# Side-chain replacements in a minibinder against an Ogataea Rad51-like protein

Target sequence: MGTTLLSLLEPKQPRRTRIESVDAVVDFTPGKLYDIACVPGTTAQWDILFGLLDHNTQSAVISAHSHIPWQNFNGDRNNVDLYRVDTLTRLIFLVQNLDFRQYKLVIIDDFHSLYQFALTNLRDKRRGEKQHYKRDANGHRKEQQSPTRKLQLVIQNLLLFLSNECQKHDVIVITTGKMVNMSQRFFSKSQPASSQEEEEDTSVLQQIMVPILPLNGPWSGQYAKRLVLYRDWVKNGSQAGLDKSLTIVDYIQLMEKGQMRVCPQFLCITSGNGERTFQSGWWGYNLK

Starting binder sequence: MARFYSSEEYRAIEDRLMSMIRAKARGDGSVTEESLLEQMIELYDALLMMDDVDDPNAALREALDVLAQLDPSLKPVADDLKDYLR

Predicted starting complex, target first:
Amino acid sequence: MGTTLLSLLEPKQPRRTRIESVDAVVDFTPGKLYDIACVPGTTAQWDILFGLLDHNTQSAVISAHSHIPWQNFNGDRNNVDLYRVDTLTRLIFLVQNLDFRQYKLVIIDDFHSLYQFALTNLRDKRRGEKQHYKRDANGHRKEQQSPTRKLQLVIQNLLLFLSNECQKHDVIVITTGKMVNMSQRFFSKSQPASSQEEEEDTSVLQQIMVPILPLNGPWSGQYAKRLVLYRDWVKNGSQAGLDKSLTIVDYIQLMEKGQMRVCPQFLCITSGNGERTFQSGWWGYNLK
Amino acid sequence: MARFYSSEEYRAIEDRLMSMIRAKARGDGSVTEESLLEQMIELYDALLMMDDVDDPNAALREALDVLAQLDPSLKPVADDLKDYLR
């Protein structure tokens, strides 16, 4: 590789996805680690990933069993080395032996599923053994490391390794995964719409979508940014949710006039100094 | 692939790996580097599930070091396997 001393001092340039809304918010930068979690039933993450892969540079895609929609890839497939892994352990061994020097981009697809499978297996093993607790001299149960704690350490070490390798070799590393439904009790401190409305303590059990790899795990400091992808309404060029004031006829009319559409949306999460910041956008509407 | 290892399963996996290392060192053509790596990955997965192991890489590397110290004829095979433990 022909490298001048001056080129080593130059700022690293972000890689473009060619999705304007994403490129305005997410600066996929060499030497950094990112995560993309998608709601089930969409391949919208591949709009982003195929844009990043289409740069005439060598890339690695490490995938479990997910279908990759290569028919939508417009780049040179010869620039992509495809690896298959079916367990977290095999992923660890693969990346420890991968030559990151030859790649500008490494994608670890379906990473959250490898974590989830490992966690499930460890929990099932621990349930089978719990009847034989040892006790101390006072009859108290001895402390045991939980399956979640154990795997958090494994994932933390893996992501630290990946962060170090990407920084050392100026590689972009991206993990992907899925969102899942989770029942969560919310305590709404509602602001009365009128002064007459009585506040009721209504903790509501709701289904929320969360990444399989939790946002608040010990790995949060390793990710430069984490994206959550979903599909929702865009109305008149602005993000919108379900509007309860609109009738179904209103929705049909807005869609027929091209003023409302369901499209891919992202929430970009940056964690730092104990704070999270959020940026959002969408694509697939007004593409002209 | 079994992710649910009993103590007996762990010992069986460990014993099989040690047997395969010895066979490879004797020049047994039925034991390949690929088959050794597959068996080591199975042991690593068992170590991943053990309460007392915080660093499976370090634990397995130490076991290979001990094996090579006890039987120096196994050192070339043990060292080849350790190269996968970063």
């Amino acid at each position: 590789m022909g490298t001048t001393l001056l080129s080593l001092l130059e700022p690293k340039q972000p890689r473009r996805t060619r999705i304007e809304s994403v490129d305005a918010v997410v600066d996929f930068t060499p030497g950094k680690l990112y995560d993309i979690a998608c709601v089930p039933g969409t391949t919208a993450q591949w709009d982003i990933l195929f844009g990043l892969l289409d740069h005439n540079t060598q890339s690695a895609v490490i995938s479990a069993h997910s279908h990759i929609p290569w028919q939508n890839f417009n780049g040179d497939r010869n620039n992509v080395d495809l690896y298959r892994v079916d367990t977290l352990t095999r992923l660890i061994f693969l990346v420890q032996n991968l030559d990151f020097r030859q790649y500008k981009l490494v994608i670890i697809d379906d990473f959250h599923s490898l974590y989830q499978f490992a966690l499930t297996n460890l929990r099932d093993k621990r349930r089978g053994e719990k009847q034989h607790y040892k006790r101390d001299a006072n009859g108290h149960r001895k402390e045991q490391q939980s399956p979640t704690r154990k795997l958090q350490l494994v994932i933390q070490n893996l992501l630290l390794f990946l962060s170090n390798e990407c920084q050392k070799h100026d590689v972009i590393v991206i993990t992907t995964g899925k969102m899942v439904n989770m029942s969560q009790r919310f305590f709404s401190k509602s602001q009365p719409a009128s002064s007459q409305e009585e506040e009721e303590d209504t903790s509501v059990l709701q289904q929320i979508m969360v990444p399989i790899l939790p946002l608040n795990g010990p790995w949060s400091g390793q990710y430069a940014k984490r994206l959550v992808l979903y599909r929702d309404w865009v109305k008149n060029g602005s993000q919108a949710g379900l509007d309860k004031s609109l009738t179904i006829v209103d929705y049909i009319q807005l869609m027929e006039k091209g003023q409302m559409r369901v499209c891919p949306q992202f929430l970009c999460i940056t964690s730092g100094n104990g704070e999270r910041t959020f940026q959002s956008g969408w694509w697939g509407y007004n593409l002209k | 692939m079994a992710r649910f290892y009993s103590s007996e399963e762990y010992r069986a996996i460990e014993d099989r790996l040690m047997s395969m290392i010895r066979a490879k060192a004797r020049g047994d053509g039925s034991v390949t580097e690929e088959s050794l790596l597959e068996q080591m990955i199975e042991l690593y997965d068992a170590l991943l599930m053990m309460d007392d192991v915080d660093d499976p890489n370090a634990a397995l590397r130490e076991a290979l070091d001990v094996l090579a110290q006890l039987d120096p004829s196994l050192k070339p095979v043990a060292d080849d396997l350790k190269d996968y433990l970063r």

The target is the DNA recombination and repair protein Rad51-like C-terminal domain-containing protein from Ogataea, possibly a single domain of it. Its site combines a largely nonpolar helical surface (T89, I92, F93, L122, V154) with polar and basic residues such as R90, Q96, N97 and K150. The 86-residue binder starts with helix 2 laid against this surface, supported by helices 3 and 4 and nearby loops. Every residue named here with a number above 86 is the target's, and the rest are the binder's.

All structures and binding effects described here are computed, not measured. Each round modifies the incumbent, the best design so far, and is compared with it.

## Round 1: F4D+Y84N

With F4D+Y84N, the binder is predicted to grip the target about as well as before. Position 4 makes no lasting contact in either form. In helix 4, N84 rests against target F93 and N97 as the tyrosine does, and adds a hydrogen bond to N97. Gains and losses elsewhere may offset each other: I41 reaches target R90, for example, while N57 loses its hydrogen bond to Q96. The starting design remains the incumbent.

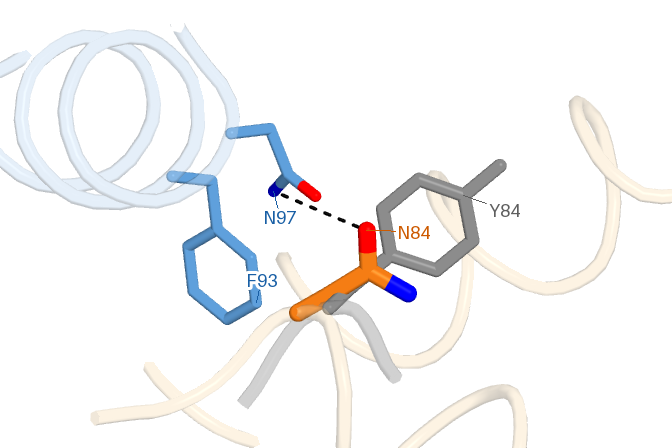
Y84N beside target F93 and N97, with the old side chain gray, the new one orange and target residues blue. Each close-up shows one of several predicted models, with close polar atoms joined by dashes; the description keeps to bonds found in a majority of the models.

## Round 2: N57D

Once N57D is introduced, the binder is expected to bind far more loosely. N57, in helix 3, hydrogen-bonds to target Q96, whereas the variant has no reliable placement. Aspartate is similar in size but charged and unable to donate a side-chain hydrogen bond, so this spot may need a neutral donor. N57 stays.

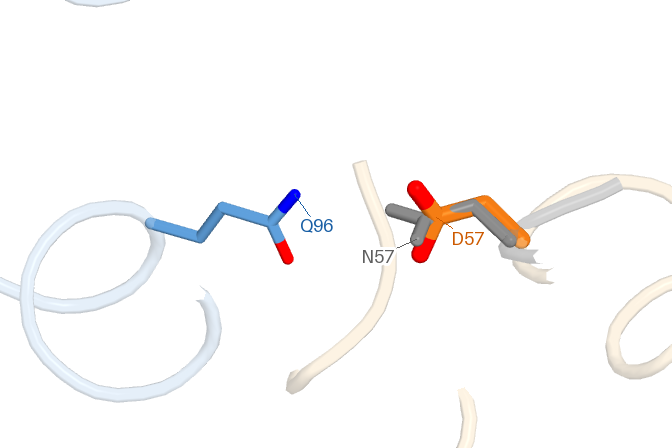
N57D near target Q96, with the variant laid onto the earlier design's pose.

## Round 3: R3E

The R3E change is neutral for predicted binding. Neither side chain holds a contact from this N-terminal loop position, which probably explains why charge reversal is tolerated. The binder shifts and I41 meets target R90, but the incumbent is unchanged.

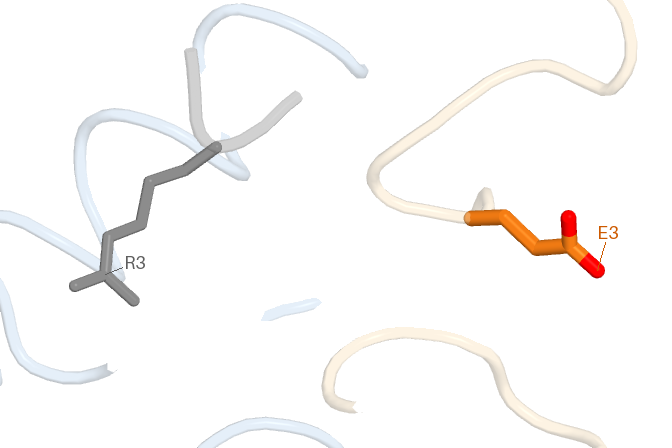
R3E, with the old binder laid onto the new pose and no target residue near enough to draw.

## Round 4: M49F

With M49F, the binder is predicted to grip the target far better. At the end of helix 2, methionine lies against target N121, L122 and K125, whereas phenylalanine contacts L122 and V154. A rigid ring plausibly fits these aliphatic side chains better than a flexible chain does.

The binder also shifts: F4 meets target L122, L48 meets T89, and Y44 hydrogen-bonds to Q96. Packing of Y84 against target N97 and of L85 against F93 is lost. This variant becomes the incumbent.

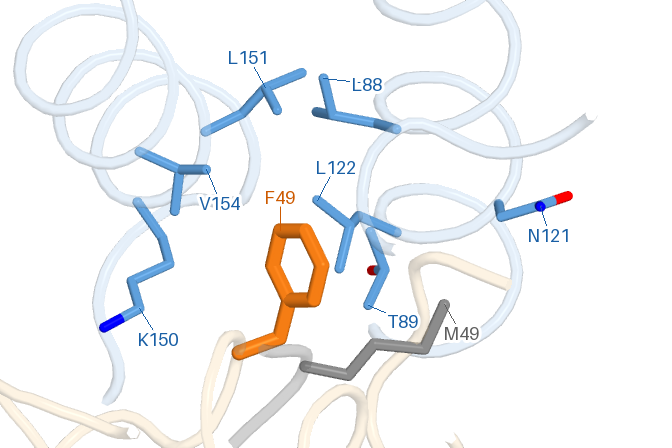
M49F among target L88, T89, N121, L122, K150, L151 and V154.

## Round 5: S6N+L48F

Once S6N+L48F is in place, modelled binding is far looser. S6 has no persistent target contact, but L48 in helix 2 nestles against target T89, I92 and V154. The variant cannot be placed with confidence. Crowding by the larger ring is a reasonable guess, although the pair does not isolate it. Neither replacement is kept.

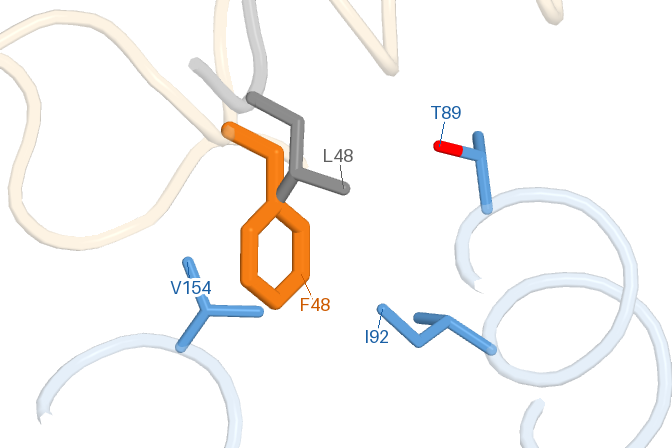
L48F with target T89, I92 and V154.

## Round 6: Y44L

The Y44L change greatly hurts predicted binding. From helix 2, Y44 covers target T89, I92 and F93 and hydrogen-bonds to Q96. Leucine offers neither the broad ring nor the hydroxyl, and no dependable complex emerges. Hydrophobicity alone appears insufficient, and Y44 is retained.

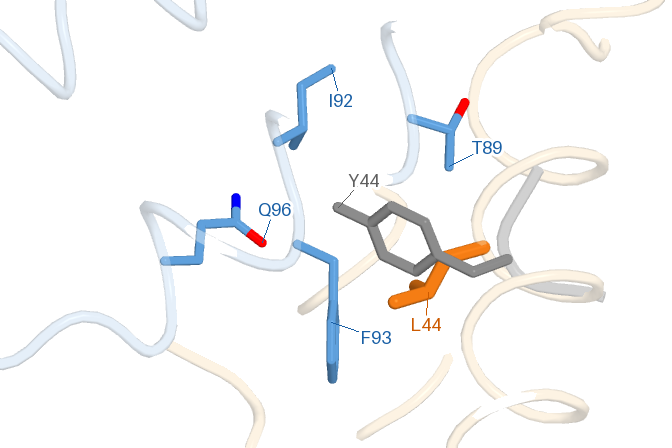
Y44L with target T89, I92, F93 and Q96.

## Round 7: E9V+D83A

With E9V+D83A, the computed grip is about the same. Position 9 in helix 1 makes no regular contact either way, and position 83 in helix 4 only grazes target N97, so neither charge seems important here. F4 loses its contact with target L122 at no evident cost. The incumbent stands.

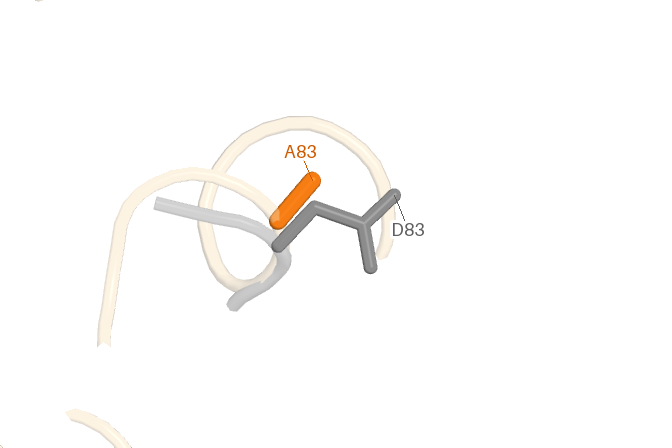
D83A, with no target residue close enough to show.

## Round 8: F49M+D83L

Once F49M+D83L is applied, the binder is predicted to bind more loosely. The restored methionine touches target L122 and L151 instead of L122 and V154, while L83 merely brushes N97, as aspartate does. Rounds 4 and 7 point to loss of the ring as the likelier cause, although D83L is not tested alone. The incumbent keeps F49 and D83.

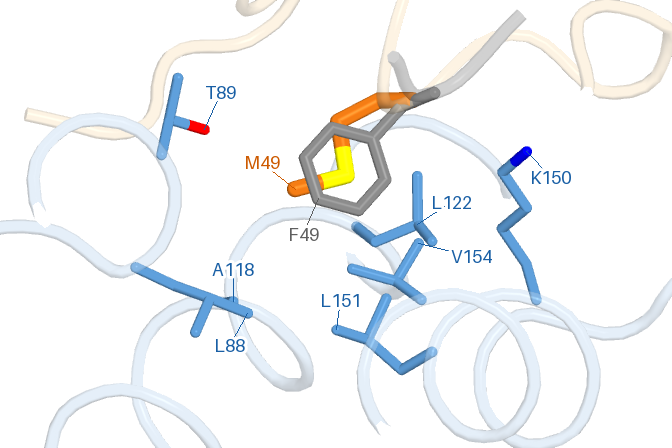
F49M among target L88, T89, A118, L122, K150, L151 and V154.

## Round 9: S6T

The S6T change is neutral for modelled binding. Neither small hydroxyl side chain engages the target consistently from this loop. Y44 loses its packing against target T89 without apparent penalty, and the incumbent is retained.

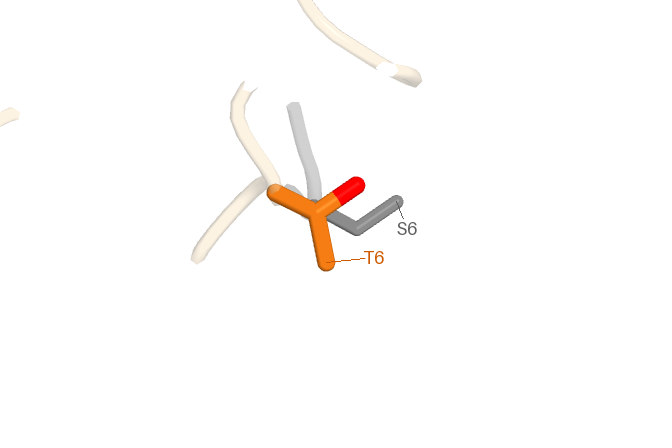
S6T, with no target residue within drawing range.

## Round 10: L48D

With L48D, the binder is expected to grip the target far worse. Leucine's fit against target T89, I92 and V154 gives way to an uncertain binding arrangement. A carboxylate would probably have to shed water here with little compensation from the mostly nonpolar surface. The replacement is dropped.

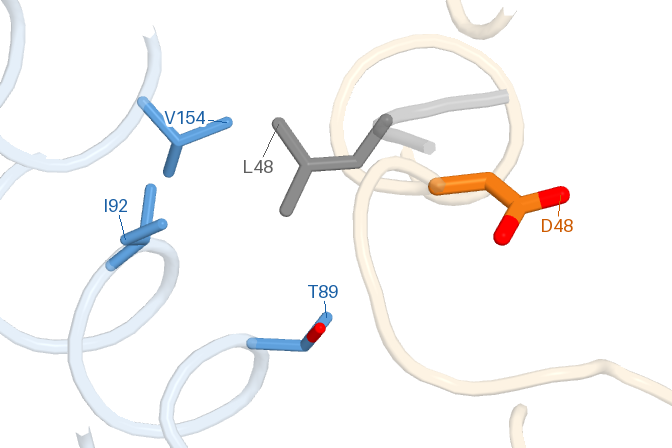
L48D with target T89, I92 and V154.

## Round 11: L48F+M50Q

Once L48F+M50Q is introduced, predicted binding is far looser. In the incumbent, L48 contacts target T89, I92 and V154, and loop residue M50 makes a backbone hydrogen bond to K150. The variant has no trustworthy placement. Glutamine could in principle keep a backbone bond, and round 5 shares L48F, so suspicion falls on the ring without proof. Both replacements are discarded.

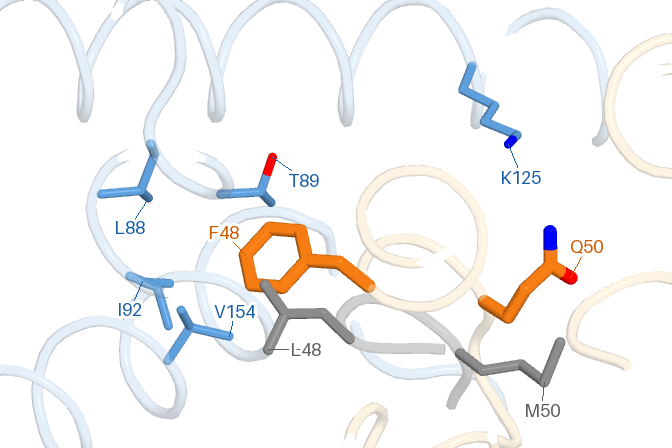
L48F+M50Q with target L88, T89, I92, K125 and V154.

## Round 12: L48N

The L48N change severely hurts computed binding. Asparagine is close to leucine in size and uncharged, yet no convincing complex replaces the packing against target T89, I92 and V154. Together with L48D, this suggests that polarity is unwelcome here even without charge. L48 stays.

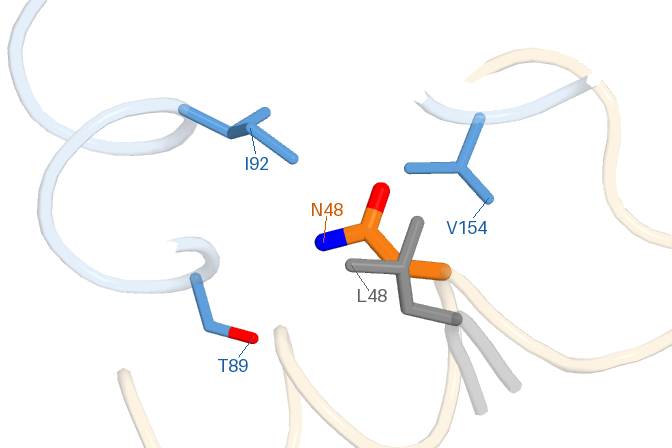
L48N with target T89, I92 and V154.

## Round 13: I41W+Y84W

With I41W+Y84W, the predicted grip is far worse. I41 in helix 2 and Y84 in helix 4 both lean on target F93, and Y84 makes a backbone hydrogen bond to N97. The variant's position on the target is unresolved. The tryptophans may overcrowd F93, but neither can be blamed individually, and neither is kept.

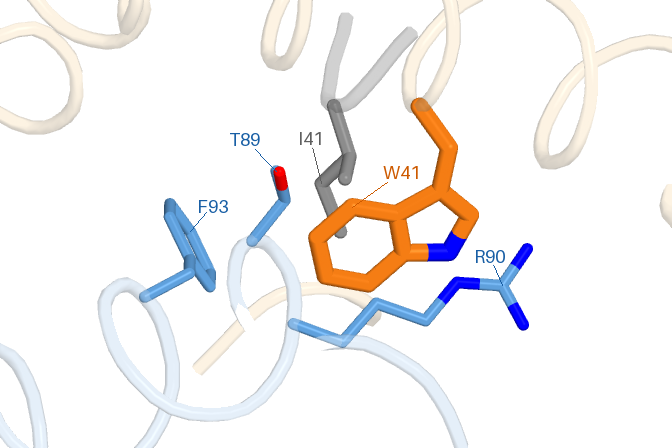
I41W with target T89, R90 and F93.

## Round 14: S6T+A59E

Once S6T+A59E is in place, the binder is predicted to bind more tightly. Neither original residue has a stable contact. Now E59, in helix 3, lies against target K134 and forms a salt bridge with R135, while T6 touches E129. The binder's N-terminal region also settles along this target loop: F4 meets Q131, S7 hydrogen-bonds to H132, and Y5 pairs with H132 backbone to backbone.

Because S6T alone is neutral, the gain appears to need A59E, perhaps helped by T6. The acidic side chain plausibly anchors the basic loop. Both replacements join M49F in the new incumbent.

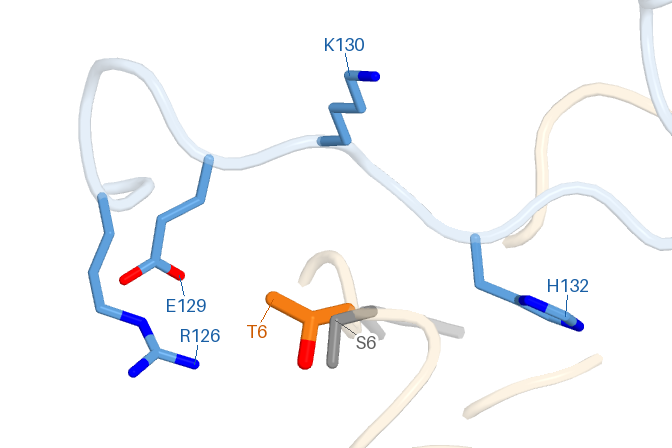
S6T with target R126, E129, K130 and H132.

## Round 15: M50R

The M50R change hurts predicted binding. In this incumbent, M50 lies along target H132, Y133 and K134. Arginine keeps the backbone hydrogen bond to K150 but loses that packing, perhaps because its charge is ill suited to a basic loop. F4 also parts from target K125 and P147, and Y5 loses its backbone bond to H132. M50 is retained.

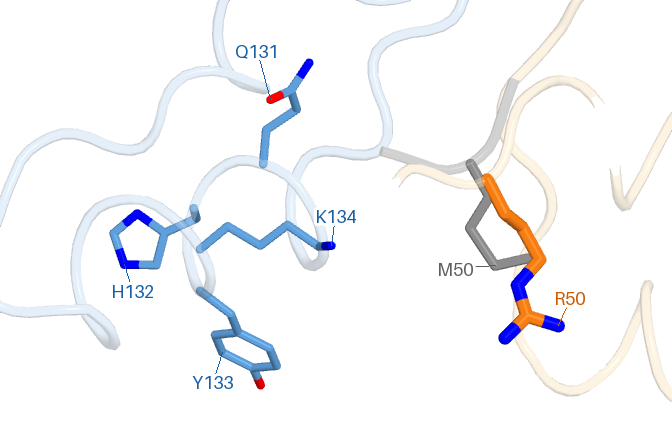
M50R with target Q131, H132, Y133 and K134.

## Round 16: D45E

With D45E, the modelled grip is far worse. Both acids touch and hydrogen-bond to target T89 from helix 2, so the local contacts do not explain the drop. Farther away, M1 loses target N121 and F4 loses K125 and Q131, although E9 gains a salt bridge to K125. The longer side chain may disturb how the binder sits. The incumbent keeps D45.

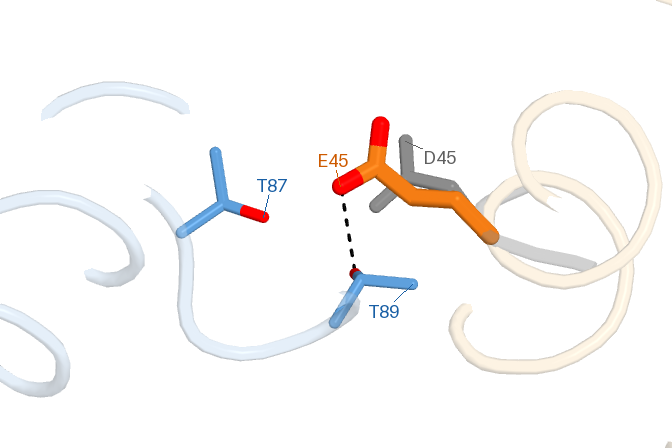
D45E with target T87 and T89.

## The final design: S6T+M49F+A59E

The round 14 variant is the best overall. Its interface is modelled with confidence, and it is predicted to bind far better than the starting design.

Final binder sequence: MARFYTSEEYRAIEDRLMSMIRAKARGDGSVTEESLLEQMIELYDALLFMDDVDDPNAELREALDVLAQLDPSLKPVADDLKDYLR

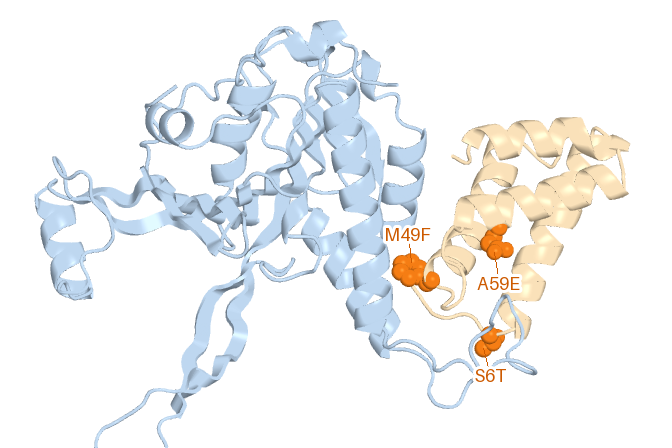
The final complex, with the target pale blue, the binder pale orange and side chains that differ from the start as orange spheres.

## What this target wants from a binder

The predictions favor a closely fitted helix 2 at the center of the interface. This means a tyrosine at 44 against target F93 and Q96, a medium-sized aliphatic residue at 48 against T89 and V154, and a phenyl ring at 49 against L122 and V154. Binder L37, M40, I41 and Y84 complete the packing around target F93. The polar preferences appear precise: aspartate over glutamate at 45, and asparagine over aspartate at 57.

At the edge of the site, the predictions favor engaging the target loop from E129 to R135, with an acid at binder position 59, tested alongside T6, and methionine at 50. They disfavor polar residues at 48, leucine at 44 and arginine at 50. Extra bulk at 48, or at 41 and 84 together, also looks risky, although that evidence comes from paired replacements. Positions 3, 4, 9 and 83 tolerate change in earlier designs, but 3, 4 and 9 lie at the final interface and may be less forgiving there.